# Reading a nanobody interface on a DRBM domain, one substitution at a time

This site poses a mixed chemical problem. The target is a DRBM domain-containing protein from the fungus Sistotremastrum, and the face in question combines strands, loops and the edge of a helix. Greasy patches of valine, alanine and tryptophan sit beside amide side chains that want hydrogen bonds, with basic residues close by and an acidic one at the far side. A binder must bury the greasy parts without stranding the polar ones or adding positive charge next to positive charge.

Everything said here about structure or binding comes from computational prediction; nothing has been measured.

Target: MDRLKTAIKEYTFSTSRNYLDQVNELAQQKQIDLTWGESRNGPNHDVVWQAWPIVAGKAYPDYNRAGKNIQEAKRNSAQEMISIQGTETK

Starting nanobody: EVQLVESGGGLVQPGGSLRLSCAASGGLYKYFILGWFRQAPGKEREFVAAIIMNSDSTAYADSVKGRFTISADNSKNTAYLQMNSLKPEDTAVYYCAKDWTPSAADWGQGTLVTVSS

This is the structural model for those sequences.
């Protein structure tokens, strides 16, 4: 996570592109193993999704975020990773 | 740090009602998720209900749908689980959770709900 957070702090993200895609591309460029944990809660017709980053095989639940679908959940998680407040919570 | 303050629970007769509360503080943001899981003796912990705070999005396990209602007071960062038409099989320890993952949820001590005559 520290290598990825450093890369994010130094990177200039484009506002014209999806931030989830940019975080995935940045991790690939830096050869950081970034994947996404996914959780579905509820039956198929009554569901909330959660997603969180998995960096080098370690889950980071501080960035777990929810959405009405998995894409939204991942976008919200990636946006939290970019929204650096000067501290790493938890 | 995140803190969850749970309340509610107790002993109730079949057909009765209870209301659980879970108030979150620390680590707050607009669309966080609160929910309940439960674990009966000798069984695996199971999902009960979830709500995305500041959203209308909810989800329920099939076993409780129509009987349990999850709701929120977003100004208090608090979710409520209204449990109606309680049955003996609803007897369990009920755990509130915030932004959980399958592998990394911090579970509190939980709240015992006993449905017995």
């Amino acid at each position: 996570m520290d290598r990825l957070k450093t890369a994010i702090k130094e990177y200039t993200f484009s506002t014209s592109r999806n931030y989830l895609d940019q975080v995935n591309e940045l991790a690939q460029q830096k050869q950081i193993d970034l994947t996404w944990g996914e959780s579905r809660n509820g039956p198929n017709h009554d569901v909330v999704w959660q997603a969180w980053p998995i960096v080098a095989g370690k889950a980071y639940p501080d960035y777990n975020r929810a959405g009405k679908n998995i894409q939204e959940a991942k976008r919200n998680s990636a946006q939290e990773m970019i929204s650096i407040q000067g501290t790493e919570t938890k | 740090e995140v803190q969850l303050v749970e309340s509610g629970g107790g002993l109730v007769q079949p057909g009765g009602s209870l209301r659980l509360s879970c108030a979150a503080s620390g680590g707050l943001y607009k669309y966080f998720i609160l929910g309940w899981f439960r674990q009966a003796p000798g069984k695996e912990r199971e999902f009960v209900a979830a709500i995305i705070m500041n959203s209308d999005s909810t989800a329920y396990a099939d076993s409780v749908k129509g009987r349990f209602t999850i709701s929120a007071d977003n100004s208090k960062n608090t979710a409520y689980l209204q449990m109606n038409s309680l049955k003996p099989e609803d007897t369990a320890v009920y755990y509130c959770a915030k932004d959980w993952t399958p592998s990394a949820a911090d579970w509190g001590q939980g709240t015992l709900v006993t449905v017995s005559s």

Numbers run sequentially along each chain, so they are not Kabat positions. In the starting model, CDR1 places Y29 on target R65 and I33 on target V48, Q50 and A66. CDR2 lays I52 over V48, A66 and G67, while A59 touches V47 and V48. In CDR3, D99, W100, T101 and P102 run across target N41, Q50, W52 and N64. At the edge, the framework residue K65 forms a salt bridge with target D46. Each round below is compared with the current lead, which changes only when a round improves on it.

## 1. W100I

W100 sits in CDR3, where its side chain hydrogen-bonds to target N41 and Q50 and packs against both, while its backbone bonds to Q50 and N64. The substitution swaps this large aromatic for a smaller, purely greasy isoleucine.

There is no predicted change to speak of, and the current lead stays. I100 keeps a backbone hydrogen bond to Q50 and adds one to S39, but its side chain makes no listed contact. Nearby, D99 trades its backbone bond to N64 for a bond to Q50. Those new polar contacts perhaps offset what the indole gave up.

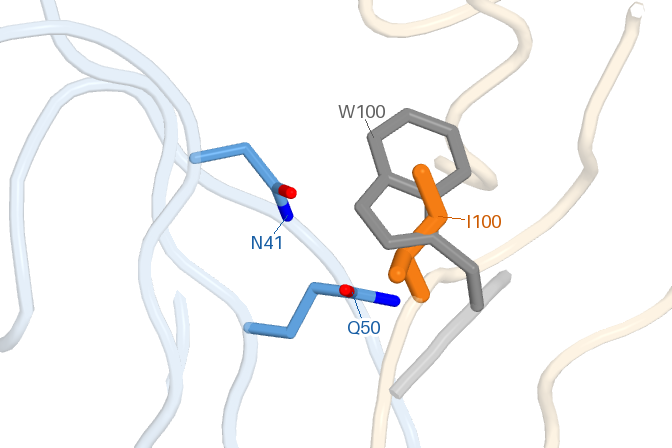
W100I, with the old side chain gray, the new one orange and target residues N41 and Q50 blue; the old binder is laid onto the new pose. In every panel, a dashed line is a polar contact in that particular model; some don't hold up in repeat predictions, and the text doesn't count them.

## 2. I33R with P102Y

I33, in CDR1, packs on target V48, Q50 and A66. P102, in CDR3, rests on S39 and W52. One substitution puts a long, charged arginine in place of I33, and the other puts a bulky tyrosine in place of P102.

The pair is predicted to diminish binding, so the lead is unchanged. The model does not settle on a reliable placement for either new residue. A charge facing V48 and A66 is a plausible problem, but the two substitutions came together and cannot be separated.

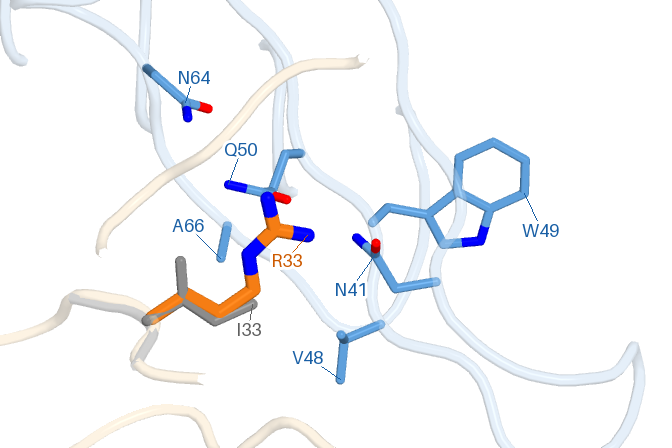
I33R, with the variant laid onto the earlier design's pose, near target residues N41, V48, W49, Q50, N64 and A66.

## 3. D99G

D99 is the CDR3 residue just before W100, and its backbone hydrogen-bonds to target N64. Glycine removes the side chain and its negative charge.

A predicted loss follows, and the lead stays as it was. No trustworthy pose is available for G99. Since the original contact came from the backbone, which glycine still has, the contacts alone do not explain the result.

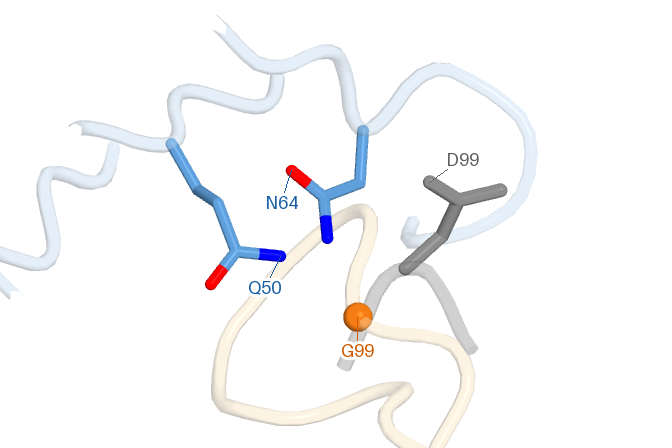
D99G, with the variant laid onto the earlier design's pose, near target residues Q50 and N64.

## 4. Y29F with I52N

Y29 in CDR1 packs on target R65; phenylalanine keeps the ring and drops the hydroxyl. I52 in CDR2 covers target V48, A66 and G67; asparagine replaces that greasy side chain with a polar amide.

Together they are predicted to diminish binding, and the lead holds. Neither new side chain is placed with confidence. The likelier culprit is the polar amide on a greasy patch, though this pairing cannot prove it.

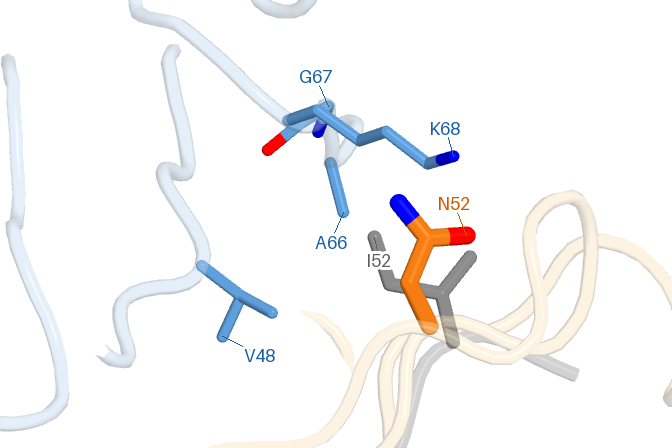
I52N, with the variant laid onto the earlier design's pose, near target residues V48, A66, G67 and K68.

## 5. A50F with I52W

A50, in CDR2, has no steady contact with the target, while its neighbor I52 packs on V48, A66 and G67. Both positions now receive large aromatics.

This is another predicted loss, and the lead does not move. The model gives no dependable position for F50 or W52. I52W keeps the greasy character, so polarity cannot be the complaint here; too much bulk is a reasonable inference, without saying at which of the two positions.

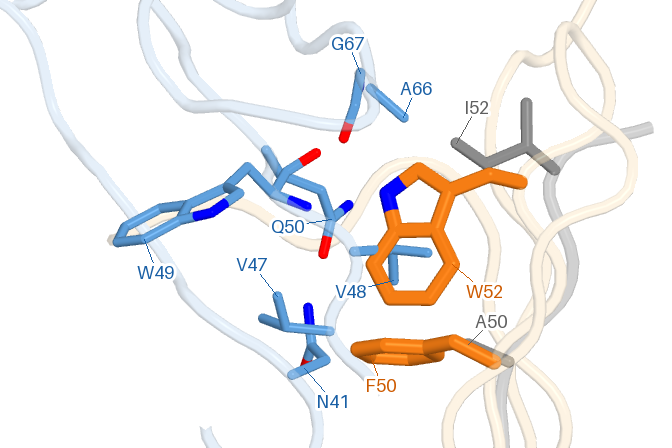
I52W and A50F, with the variant laid onto the earlier design's pose, near target residues N41, V47, V48, W49, Q50, A66 and G67.

## 6. W100F with T101S

W100 has the contacts with target N41, Q50 and N64 described in round 1. T101, next along CDR3, packs on W52, P61 and N64. Phenylalanine keeps an aromatic ring but loses the indole's hydrogen-bonding group, and serine trims a methyl from threonine while keeping the hydroxyl.

Predicted binding is essentially level with the lead, which therefore stays. The new side chains are not modelled reliably enough to say what they touch, so the contacts offer no explanation.

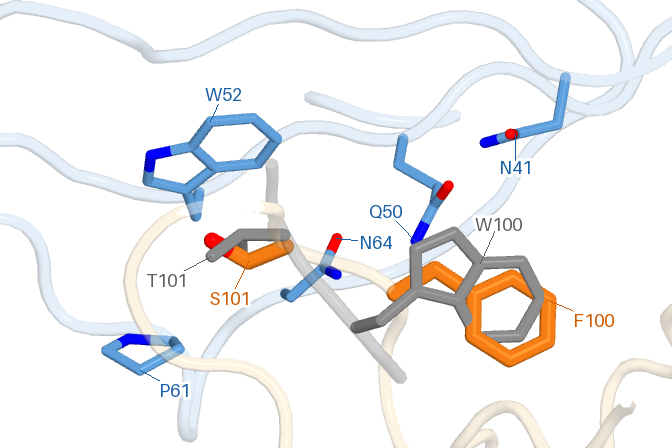
W100F and T101S, near target residues N41, Q50, W52, P61 and N64.

## 7. Y29R

Y29 returns to view, this time alone. Its ring packs on target R65, and the substitution replaces it with arginine.

The model reports a predicted loss, and the lead is kept. R29 has no reliable pose, but the likely reason is simple: a second positive charge is brought toward one the target already has.

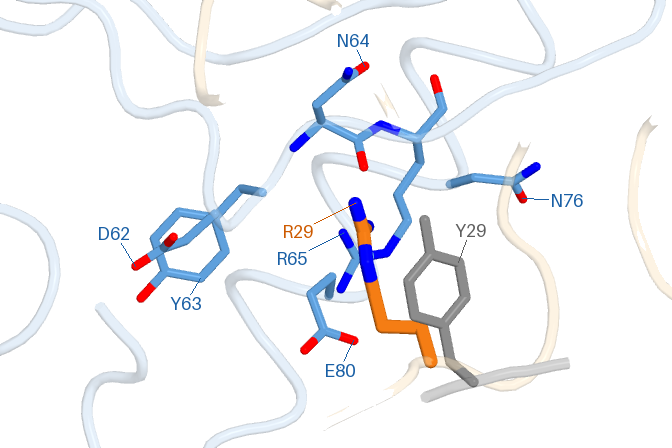
Y29R, with the variant laid onto the earlier design's pose, near target residues D62, Y63, N64, R65, N76 and E80.

## 8. I33S with P102S

These are the two positions of round 2, with I33 on target V48, Q50 and A66, and P102 on S39 and W52. Both now become serine, which is small and polar.

Binding is predicted to weaken, and the lead remains in place. Neither serine has a firm modelled position. Lost greasy surface is the probable cause, given that both original side chains pack on the target, but the share owed to each is unknown.

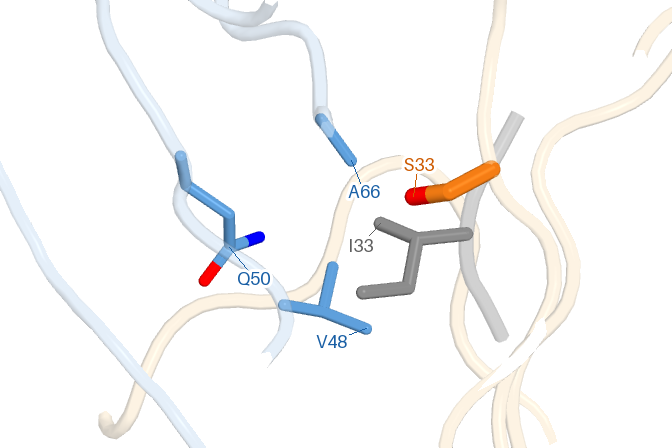
I33S, near target residues V48, Q50 and A66.

## 9. A59H with S103Y

A59, at the end of CDR2, packs its small methyl on target V47 and V48. S103, in CDR3, has no steady target contact. Histidine and tyrosine take their places, so both positions gain a ring.

Once more the outcome is a predicted loss, with no change of lead. The model is unsure where either ring goes. A bulkier, more polar group may fit poorly against the two valines, but S103Y could equally be responsible.

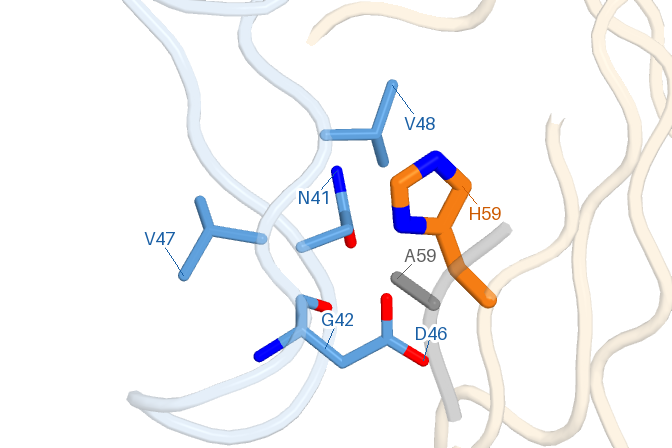
A59H, near target residues N41, G42, D46, V47 and V48.

## 10. T101A

T101 packs on target W52, P61 and N64 from CDR3. Alanine takes away the hydroxyl and a methyl, leaving a small, nonpolar side chain.

This single substitution brings a large predicted gain, and T101A is carried forward. A101's backbone now hydrogen-bonds to Q50 and N64, and its side chain packs on Q50 and W52. P102 picks up P61, while S57 lets go of K68 and W100 loses a hydrogen bond to Q50. The smaller side chain probably lets the loop's backbone reach the target's amide groups.

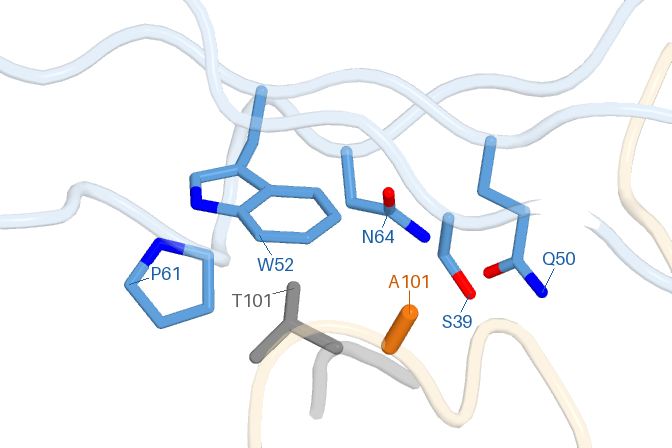
T101A, near target residues S39, Q50, W52, P61 and N64.

## 11. Y29H with I52N

In the new lead, Y29 still packs on target R65 and I52 still covers V48, A66 and G67. Histidine is a smaller, more polar ring than tyrosine, and I52N repeats the amide from round 4.

The pair is predicted to diminish binding by a wide margin, leaving the lead intact. Both new residues lack a credible pose. As in round 4, a polar group over the greasy patch is a fair suspicion, still not isolated from the change at position 29.

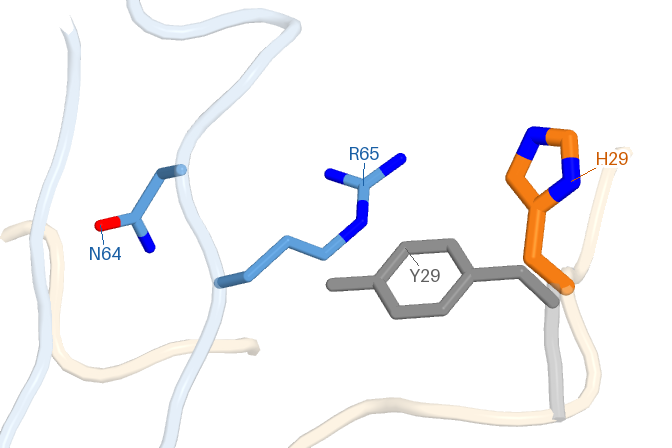
Y29H, with the variant laid onto the earlier design's pose, near target residues N64 and R65.

## 12. D99Y with W100S

D99 now only grazes target Q50 and N64. W100 hydrogen-bonds to N41, packs on N41 and Q50, and has a backbone bond to Q50. The substitutions put a large ring at 99 and a small hydroxyl at 100.

A large predicted loss results, and the lead is retained. No confident placement exists for either residue. Serine is too small to replace the tryptophan's packing, which may be part of the story, but the crowding that tyrosine could cause is just as hard to rule out.

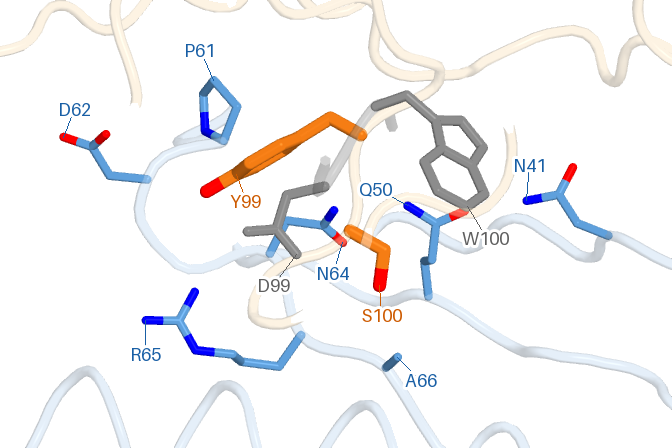
D99Y and W100S, near target residues N41, Q50, P61, D62, N64, R65 and A66.

## 13. Y29S with D99G

Y29 packs on target R65, and D99 has only its slight contact with Q50 and N64. Serine replaces the first, and glycine the second.

Here the pair is predicted to boost binding, and both substitutions are carried forward. S29 hydrogen-bonds to target R65 and E80, while G99 touches Q50 and N64 as lightly as before. K30 gains a backbone bond to R65, and Y31 gains both a backbone pairing with A66 and packing on N76. A101 gives up its packing on Q50. The small polar serine suits a charged pair, but credit cannot be divided; D99G alone was a loss in the earlier lead.

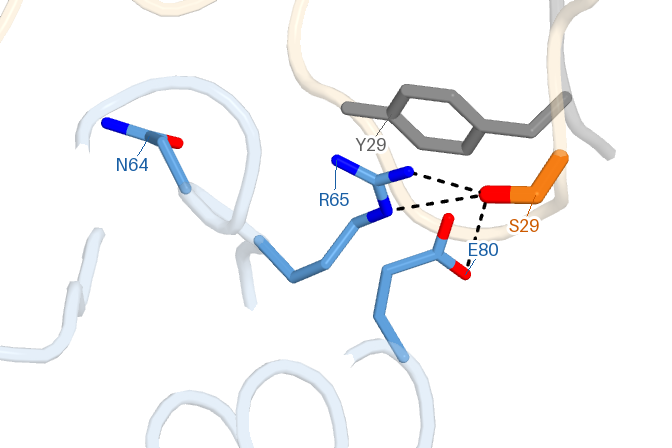
Y29S, near target residues N64, R65 and E80.

## 14. S29E with W100L

S29 holds its hydrogen bonds to target R65 and E80, and W100 keeps its contacts with N41 and Q50. Glutamate adds a negative charge at 29, and leucine gives 100 a greasy side chain without a ring.

The model predicts a large loss, so the lead stands. Neither new residue is confidently posed. Glutamate could attract R65 but would repel E80, and leucine cannot hydrogen-bond to N41 through its side chain; either could contribute.

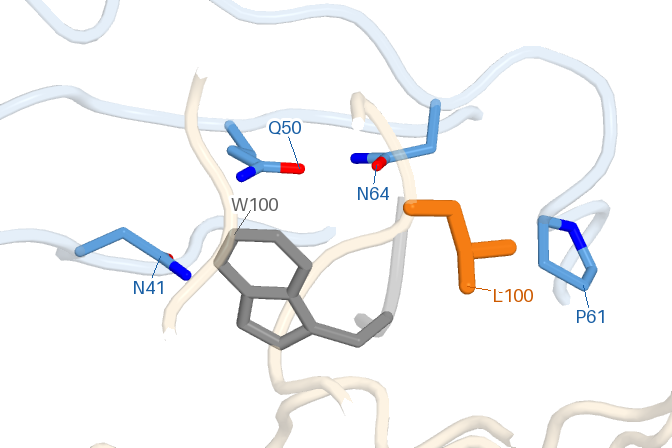
W100L, near target residues N41, Q50, P61 and N64.

## 15. G99N

G99 offers only faint contact with target Q50 and N64. Asparagine gives the position an uncharged amide side chain.

It is a predicted gain from one substitution, and G99N joins the lead. The N99 side chain hydrogen-bonds to the backbone of target N64 and packs on that residue. A101 regains its packing on Q50, W100 loses its own, and K98 no longer sits close to the like charge of R65. An amide that can hydrogen-bond, where glycine had nothing to offer, is the likely reason.

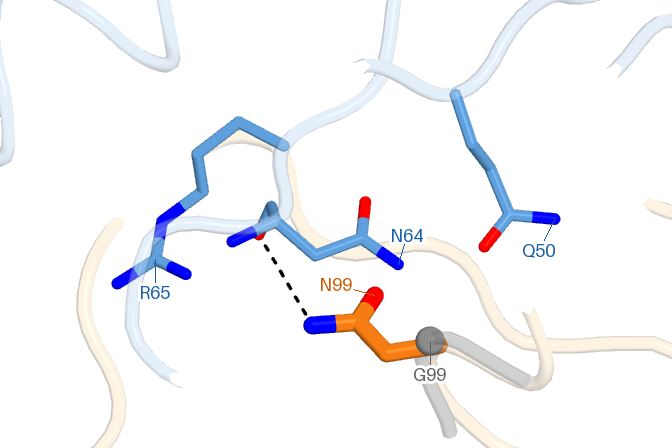
G99N, near target residues Q50, N64 and R65.

## 16. S29V with Y31F

S29 hydrogen-bonds to target R65 and E80. Y31 pairs through its backbone with A66 and packs on N76. Valine makes 29 greasy, and phenylalanine strips the hydroxyl from 31.

Together they are predicted to boost binding, and both enter the lead. V29 has no steady target contact, so serine's bonds are gone, as is K30's backbone bond to R65. F31 keeps its earlier contacts and adds packing on R65; F32 also packs on R65, and I33 reaches N41. Aromatic packing on the arginine may outweigh the lost polar bonds, though the two substitutions remain unseparated.

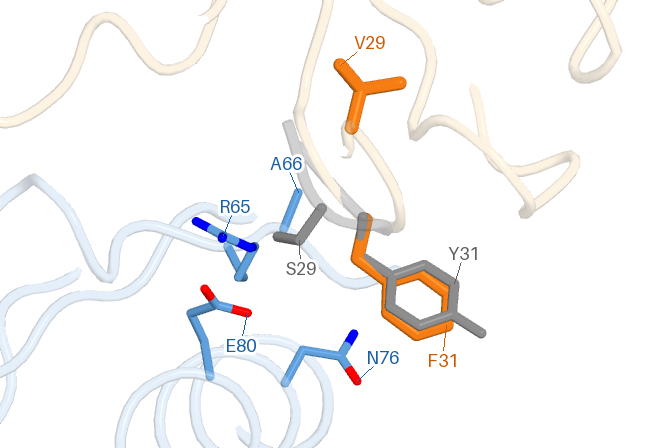
Y31F and S29V, near target residues R65, A66, N76 and E80.

## 17. F32G with T58P

F32, in CDR1, now packs on target R65. T58, in CDR2, makes slight contact with D46 and V48. Glycine deletes the ring, and proline stiffens the backbone at 58.

The result is a predicted loss, and the lead keeps its place. G32 has only a trace of contact with R65 and A66, and P58 only a light one with D46. V29 moves onto R65 and W100 onto Q50, but F31 leaves R65 and I33 leaves N41. Losing the aromatic surface at 32 is a plausible cause, with T58P not excluded.

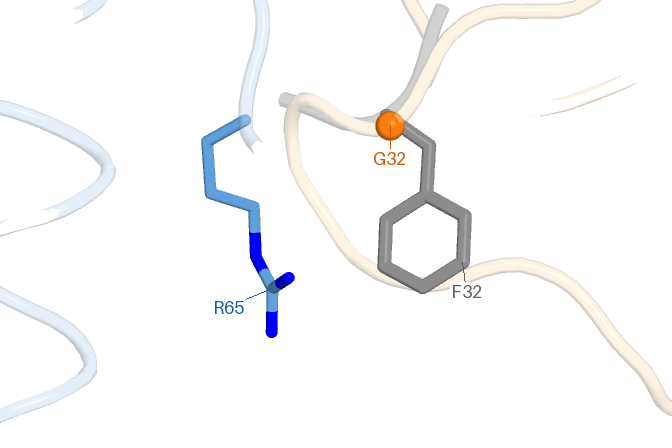
F32G, near target residue R65.

## 18. F32M with A50M

F32 packs on target R65, and A50 lightly touches V48. Methionine goes in at both positions, flexible and greasy.

Binding is predicted to fall sharply, and the lead is untouched. M32 still packs on R65, and M50 gains packing on N41 and V48, yet I33 loses N41 and A59 loses V47. The larger side chain at 50 may be displacing its neighbors, which would make its own new contacts a poor trade.

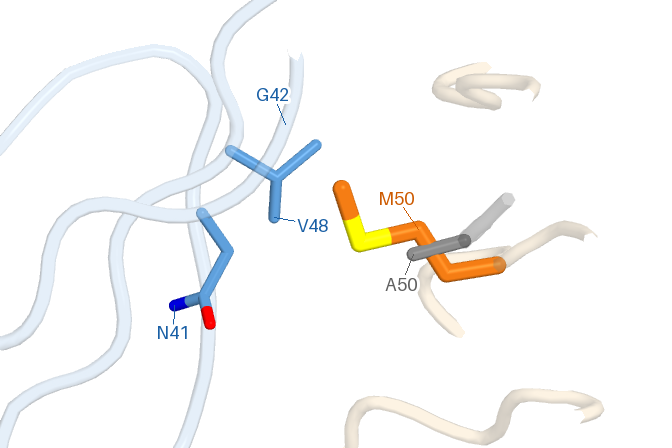
A50M, near target residues N41, G42 and V48.

## 19. I52P with S57G

I52 packs on target V48, A66 and G67, and S57 packs on K68. Proline is rigid and shorter than isoleucine, and glycine leaves nothing beyond the backbone.

This is a large predicted loss, and the lead stays. P52 has slight contact with V48 and A66, G57 has no steady contact, and the whole pose shifts. F31 loses R65, N76 and its backbone pairing with A66. Weaker greasy packing in CDR2 probably contributes, but the pair does not show which change matters more.

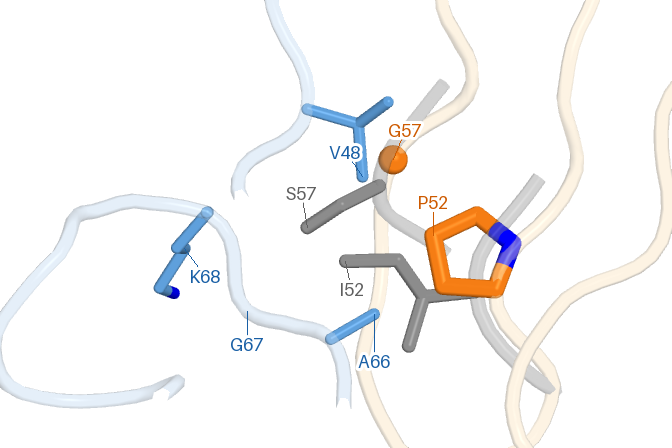
I52P and S57G, near target residues V48, A66, G67 and K68.

## The design that comes out on top

The overall best is the lead from round 16. It carries Y29V, Y31F, D99N and T101A relative to the start, with a large predicted gain and an interface modelled with confidence.

Final nanobody: EVQLVESGGGLVQPGGSLRLSCAASGGLVKFFILGWFRQAPGKEREFVAAIIMNSDSTAYADSVKGRFTISADNSKNTAYLQMNSLKPEDTAVYYCAKNWAPSAADWGQGTLVTVSS

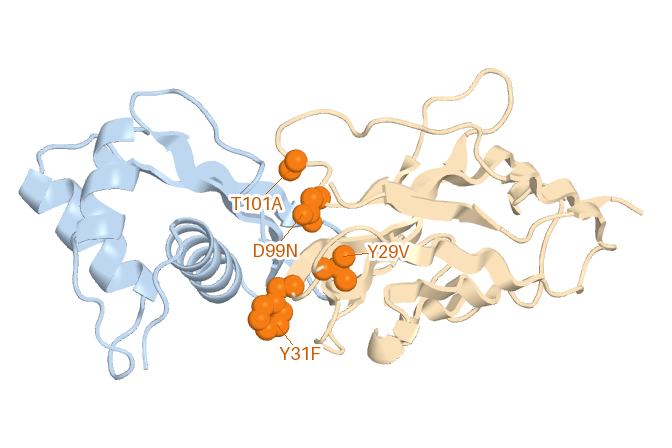
The whole final complex, with the target pale blue, the binder pale orange and the side chains that differ from the start shown as orange spheres.

## What this target wants from a binder

The predictions favor a small, nonpolar residue at binder position 101. T101A is the clearest lesson, because it was tried alone and brought a large predicted gain, with the backbone bonding to target Q50 and N64. Next to it, position 99 favors asparagine over glycine, again in a single substitution, with its side chain bonding to the backbone of N64. Glycine there depends on context: a loss alone, yet part of a gain alongside Y29S.

At position 100, tryptophan reaches target N41 and Q50, but it is not shown to be indispensable. Isoleucine alone was level in the starting design, and so was phenylalanine alongside T101S. Serine and leucine appeared only in pairs that lost heavily.

In CDR2, the predictions favor keeping isoleucine at 52 over target V48, A66 and G67. Asparagine, tryptophan and proline all sat in losing pairs, though never alone. Small residues at 50 and 59 also look prudent, since every larger replacement came in a losing pair.

In CDR1, aromatic residues at 31 and 32 suit target R65, and a greasy residue at 33 suits its surroundings; the evidence again comes from pairs. Position 29 is more permissive, with serine and valine both found in improving pairs. Arginine there, tested alone, was a predicted loss, so adding positive charge beside R65 is best avoided, as are polar side chains over the valines and extra bulk where CDR2 lies close to the target.